The target is a pyridoxamine 5'-phosphate oxidase N-terminal domain-containing protein from unclassified Betaproteobacteria.

Target sequence: MDQGALRAEIEAFLAAHHTMSLATVDEEGAPHAANLLYAPDGLVLYWMSDTETRHSRHIEARRRVTATVAPDYTDFRLIRGLQIFGNARRLAGAESVATARRMVSRYGFLAELASGPAALRAAFEKAGFYCLEPERITLIDNTKGFGHKETLELTGGDGR

Starting minibinder sequence: SNFALLLILAEAAAKNPKFVDALLKAIEKFAKKYPSKPVEEIHNLILKAKAVAEKGDSEEVKRQVEALMDEIFAKLGPLENAMEQ

Modelled complex:
């Protein structure tokens, strides 16, 4: 598959799914994983999280992360999924504004929670906005053959 | 600070004026804690958006509220940067 077609397929896959498993590493090198709702823009993944979660604190200390995106499967032969390698960072200013707009547009329930019970509003007060800028994305597609993989290399800012 | 709450409610209000009251309450709480000229300007723009939203649900009202939210967004980004020092 040429790189333009692979990019388009990966973008469509990101648009069709909502949850990623984000892997981070603590100061001792121990892995941590969290399931997060994301909003894509091109190949970049955006989200919001409480800034004091383990994954948020790990990103502050070490930007290198990985993520996977795939639905649940019961048959190995049907597996399609993304393995995403890149860097995460906390956003501010204009990027926070844009990310808030992406998240609300994709997840209408956020408006209702933010205007609802005081406990849920307080949770938003602890939140920050983040992104994952990919350097490499591998599409796994067992429907094309056992262990079929195609990799998109994005070094140099192609992840938009 | 509660910038994330303000940003979520501002986008909610841009999409549906029914959220302007929640946004107003959030900025009032924020302004008590962090009084400043930029916060006062944002608060006044939200008050204008509330006054416009009270006129009804016409397409013109929705367009006017959206334009005010764009002005608010333009001020919220720089305010967040200044406060992250």

Nothing here rests on a binding measurement; every structure and outcome is a prediction.

Q: Round 1 makes the substitution F19I in helix 2 of the starting binder. What happens?

A: The modelled interaction gets weaker, so the start remains the working design. Binder Phe19 lies against target Ala111, Glu112 and Ser115, whereas isoleucine only grazes Ala111 and Ser115. Neighboring binder Lys18 also loses its salt bridge to target Glu112. The shorter, branched side chain probably cannot cover this surface as the ring does.

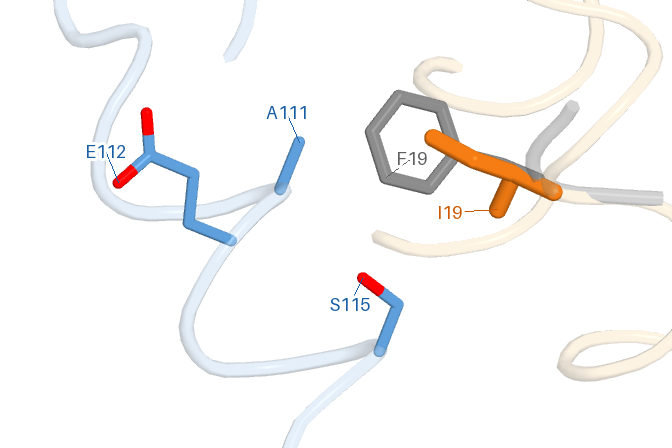
F19I beside target Ala111, Glu112 and Ser115, with the old side chain gray, the new one orange and target residues blue. In every panel, a dashed line is a polar contact in that particular model; the text follows the consensus of the predictions, so the two can differ.

Q: Round 2 combines L5V, K18V, E80R and N81Y. How does it fare?

A: It is a far poorer predicted binder and is dropped. Binder Leu5 had rested on target Ala114, Phe124 and Glu125, and binder Lys18 had paired with target Glu112. In binder helix 4, Glu80 and Asn81 had hydrogen-bonded to the backbone of target Gly93. The variant cannot be placed reliably, and no single substitution can be blamed.

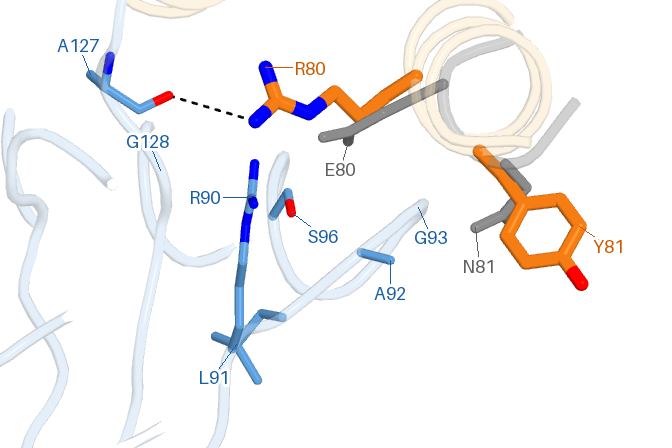
E80R and N81Y near target Arg90, Ala92, Gly93 and Ser96.

Q: What does K29L, in helix 2, do in round 3?

A: It outperforms the start in silico and becomes the working design. Binder Lys29 had formed a salt bridge with target Glu125, while leucine makes no lasting contact. Binder Leu5 newly reaches target Arg121, but other contacts disappear, so the gain has no clear structural explanation.

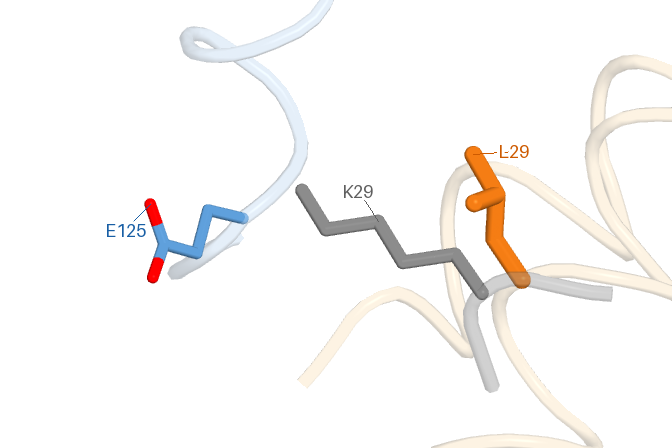
K29L with target Glu125.

Q: Round 4 adds L7M, K15R, F73L and E84R. What is the effect?

A: The set is computed to be favorable, and all four are carried forward. Binder Glu84 had no stable partner, but arginine in this loop hydrogen-bonds to the backbone of target Leu91 and lies against target Arg90 despite their like charges. Binder Met7 and Leu73 touch less of the target than their predecessors while keeping its Val97, and binder Arg15 trades a hydrogen bond with target Ser105 for packing. The new loop contact may help, though its share is not isolated.

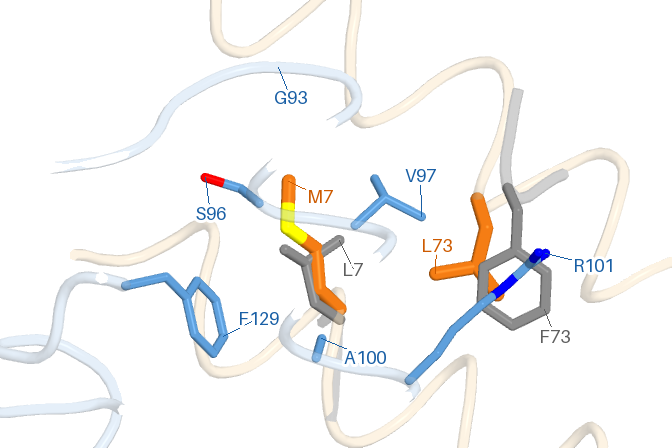
L7M and F73L around target Ser96, Val97, Arg101 and Phe129.

Q: How do R15T, G77I and E80W perform in round 5?

A: The modelled interaction gets much weaker, and none is kept. Binder Ile77 adds packing against target Gly93, Ala94 and Val97, but binder Thr15 lets go of target Ser105. Binder Trp80 lacks the glutamate's hydrogen bonds to target Gly93 and Ser96, suggesting that nonpolar bulk is a poor replacement for them.

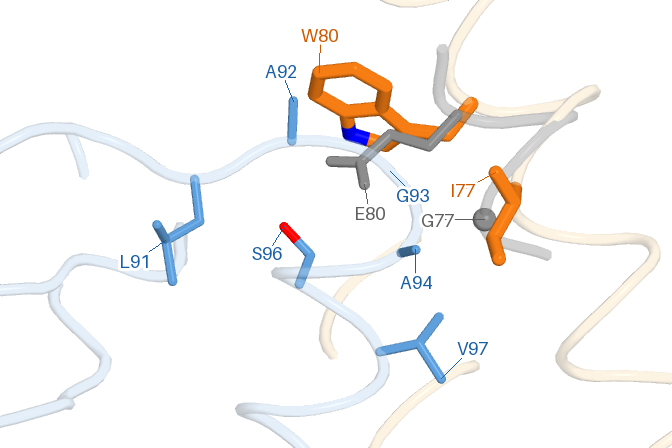
E80W and G77I near target Ala92, Gly93, Ser96 and Val97.

Q: Round 6 tries S1F, K18G and F19L. What follows?

A: The variant underperforms in silico and is set aside. Binder residue 1 loses its backbone hydrogen bond with target Glu125, binder Gly18 cannot pair with target Glu112, and binder Leu19 only brushes target Ala111 and Ser115. This echoes round 1, although any of the three could contribute.

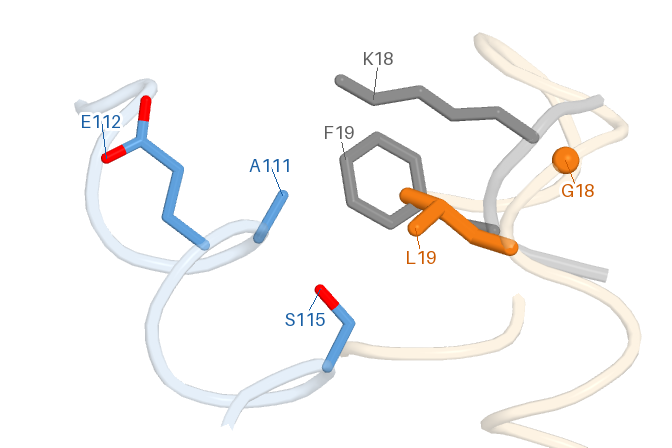
F19L and K18G opposite target Ala111, Glu112 and Ser115.

Q: What comes of S1D, K18G, F19M and A22D in round 7?

A: The result is a poorer predicted binder, so the working design stands. The salt bridge to target Glu112 goes again, and binder Met19 retains only target Ala111. Binder Asp22 still meets target Ser115, while binder Asp1 hardly reaches target Glu125. A looser fit of binder helix 2 is a plausible cause.

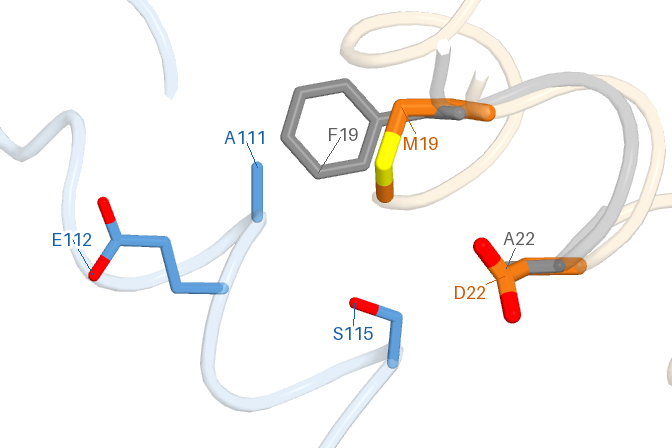
F19M and A22D with target Ala111, Glu112 and Ser115.

Q: Round 8 brings together I8Q, L73M, E80D and R84Y. How does it compare?

A: It is computed to be strongly unfavorable and is discarded. No dependable binding arrangement emerges. Binder Ile8, in helix 1, had nestled among target Met48, Ala100, Val104, Leu110, Phe124 and Phe129. Burying a polar amide in that hydrophobic pocket is probably costly, though the other three substitutions also alter interface residues.

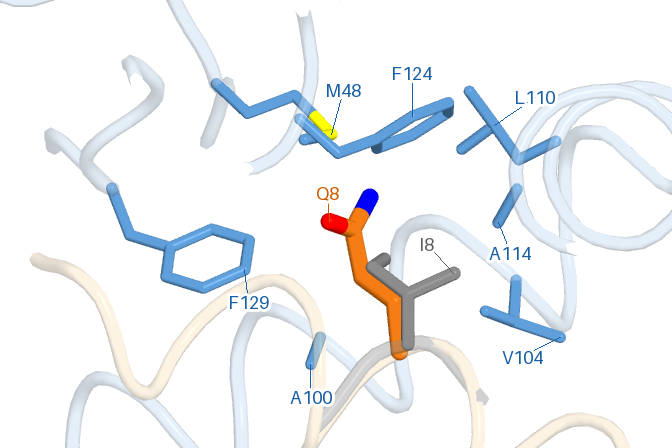
I8Q laid onto the working design's pose, among target Met48, Val104, Leu110, Phe124 and Phe129.

Q: Round 9 makes only E11K, in helix 1. What does the charge reversal do?

A: It gives a far poorer predicted binder, and glutamate stays. Binder Glu11 had touched target Val104 and formed a salt bridge with target Arg101. The variant has no trustworthy pose, but lysine would face that arginine with a like charge, making repulsion a likely reason.

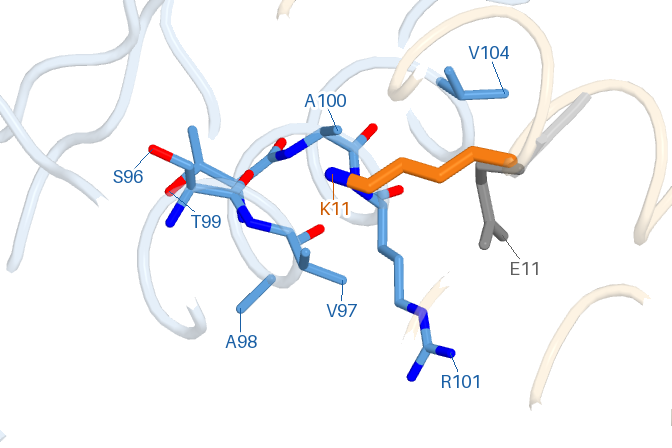
E11K laid onto the working design's pose, near target Ala100, Arg101 and Val104.

Q: Where do S1G, A22V and L73F lead in round 10?

A: The modelled interaction gets weaker, and the working design is unchanged. Binder Phe73 regains contact with target Arg101, and binder Val22 meets target Ser115 as alanine did. However, binder Gly1 loses the backbone bond to target Glu125, and binder Leu5, Ile8 and Phe19 each shed some packing. These scattered losses may outweigh the gains.

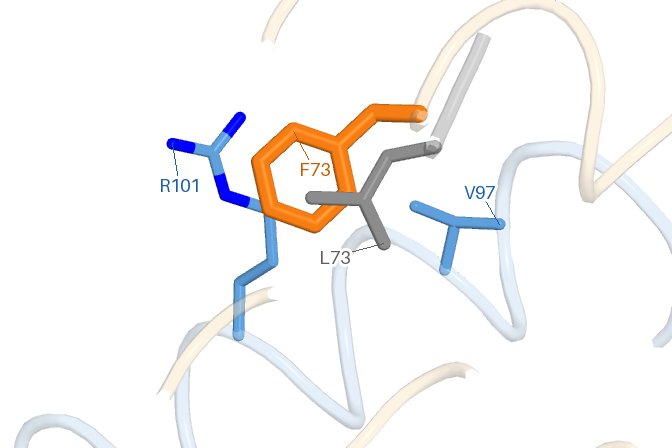
L73F beside target Val97 and Arg101.

Q: Round 11 introduces S1T, D70A, E80F and R84S. What is predicted?

A: This set underperforms by a wide margin in silico and is not kept. The binder gives up Asp70's salt bridge to target Arg101, Glu80's hydrogen bonds to target Gly93 and Ser96, and the bonds from Ser1 and Arg84 to the target backbone. Binder Phe80 leans on target Ala92 and Gly93, apparently too little to repay those polar losses.

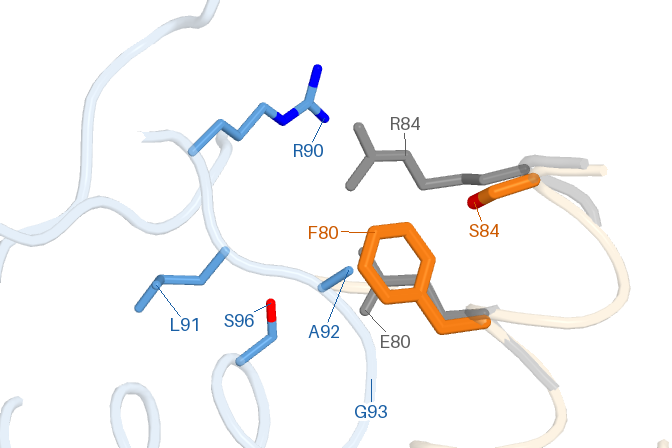
E80F and R84S along target Arg90, Leu91, Ala92, Gly93 and Ser96.

Q: What do N2G, E11S and L29K do in round 12?

A: The modelled interaction gets stronger, and all three enter the working design. Binder Gly2 forms a backbone hydrogen bond with target Glu125, which asparagine only skimmed, and binder Lys29 restores its salt bridge there. Binder Ser11 stays against target Arg101 and Val104 without a salt bridge, so round 9 probably suffered more from adding lysine than from removing glutamate. Since removing Lys29 was favored in round 3, its return cannot simply take the credit.

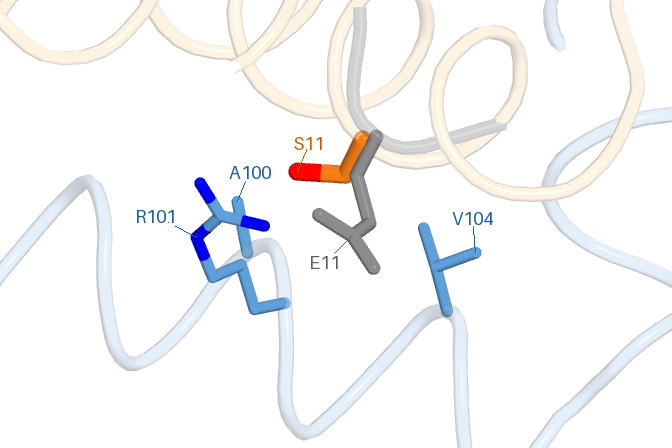
E11S facing target Ala100, Arg101 and Val104.

Q: Round 13 tests A4G, L5F, A12V and E80L. How does it turn out?

A: It is a much poorer predicted binder and is dropped, with no reliable placement on the target. In the working design, binder Ala4 sits against target Ala127 and Phe129, binder Leu5 against target Phe124, and binder Ala12 against target Ala111. Resizing all three may spoil the fit of helix 1, while leucine cannot supply binder Glu80's side-chain hydrogen bonds.

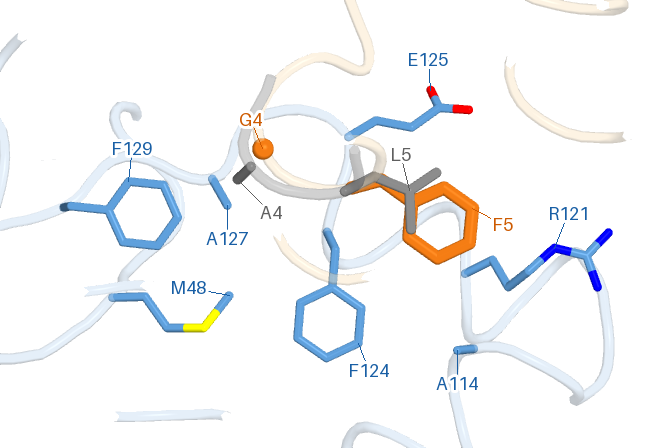
L5F and A4G near target Ala114, Phe124, Ala127 and Phe129.

Q: What about A4V, A12V, K29Y and E80Y in round 14?

A: The combination is computed to be highly unfavorable, leaving the working design in place. The binder's new valines extend to target Phe124 and Val104, yet the bonds from binder positions 2 and 29 to target Glu125 vanish, as do the hydrogen bonds of binder Glu80. Added bulk may shift helix 1, or the polar losses may dominate.

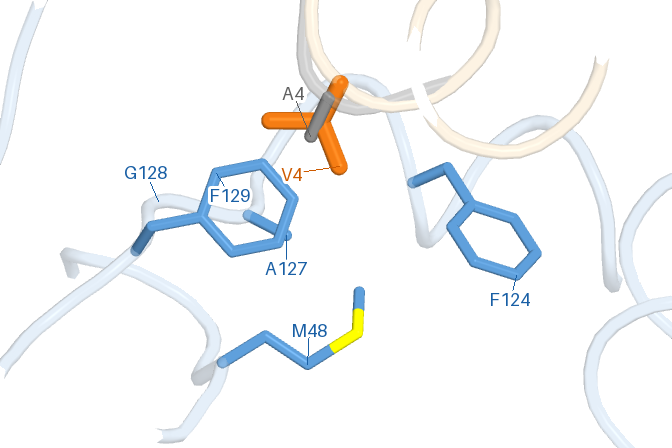
A4V beside target Phe124, Ala127 and Phe129.

Q: Round 15 makes G2Q, L9Y, S11A and L73F. What results?

A: The modelled interaction gets far weaker, and the set is rejected. Binder Gln2 loses the backbone bond to target Glu125, and binder Tyr9 keeps target Ala114 but not Ser115. Binder Ala11 preserves serine's contacts, and binder Phe73 adds target Arg101. Binder Leu5, Ile8 and Ala22 all lose packing, perhaps because the large tyrosine props the surfaces apart.

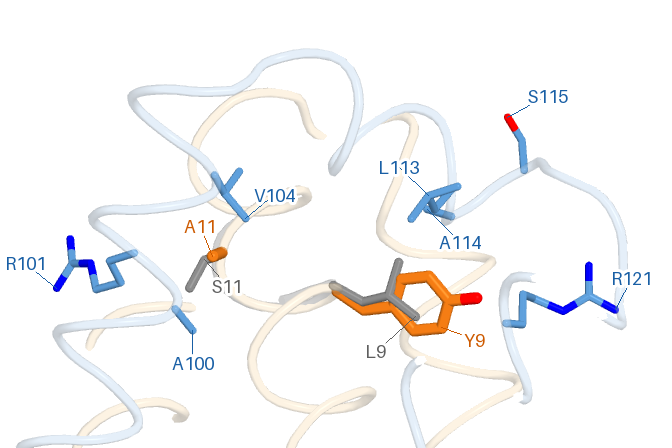
S11A and L9Y with target Arg101, Val104, Ala114 and Ser115.

Q: How do F19Y, I27F, K29E and V52I fare in round 16?

A: They perform about the same in silico and are not adopted. Binder Tyr19 keeps a ring against target Ala111 and Ser115, although contact with target Glu112 is lost. Binder Glu29 puts a like charge near target Glu125, again suggesting that this salt bridge is dispensable. Binder positions 27 and 52 make no persistent target contact before or after.

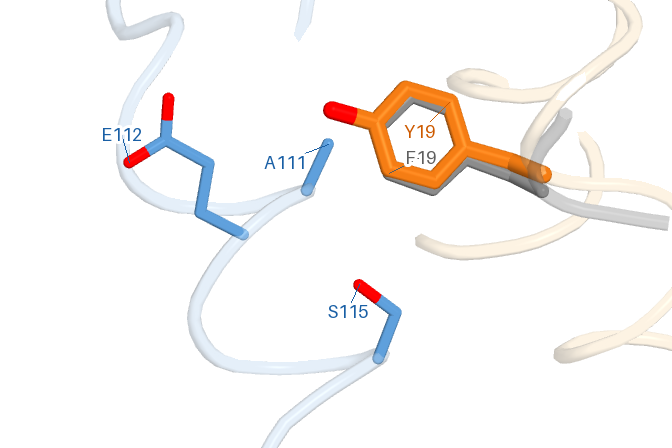
F19Y beside target Ala111, Glu112 and Ser115.

The best design overall comes from round 12. It differs from the start by N2G, L7M, E11S, K15R, F73L and E84R, and is a far better predicted binder with a confidently modelled interface.

Final sequence: SGFALLMILASAAARNPKFVDALLKAIEKFAKKYPSKPVEEIHNLILKAKAVAEKGDSEEVKRQVEALMDEILAKLGPLENAMRQ

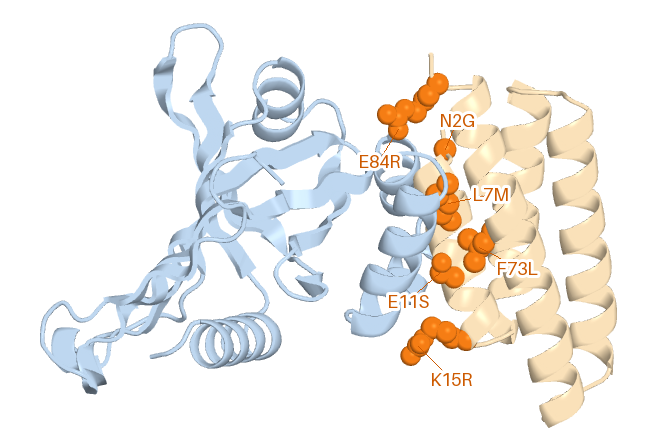
The final complex, with the target pale blue, the binder pale orange and side chains that differ from the start as orange spheres.

The predictions favor a closely fitted nonpolar face on binder helix 1, with Ile8 in the pocket around target Met48, Phe124 and Phe129, leucines at binder positions 5 and 9, and alanines at 4 and 12. They also favor an aromatic ring at binder position 19, over target Ala111 and Ser115.

At the edges, the favored binder hydrogen-bonds through Gly2 to target Glu125, through Arg84 to target Leu91, and through Glu80 to target Gly93 and Ser96. Every variant replacing Glu80 is predicted to be far poorer, though none changes it alone. The salt bridges from binder positions 11 and 29 appear optional.

The clearest things to avoid, each tested singly, are lysine at binder position 11, facing target Arg101, and isoleucine at binder position 19. Combined substitutions also argue against a polar side chain at binder position 8, against resizing its nonpolar neighbors at 4, 5, 9 and 12, and against trading edge hydrogen bonds for hydrophobic bulk.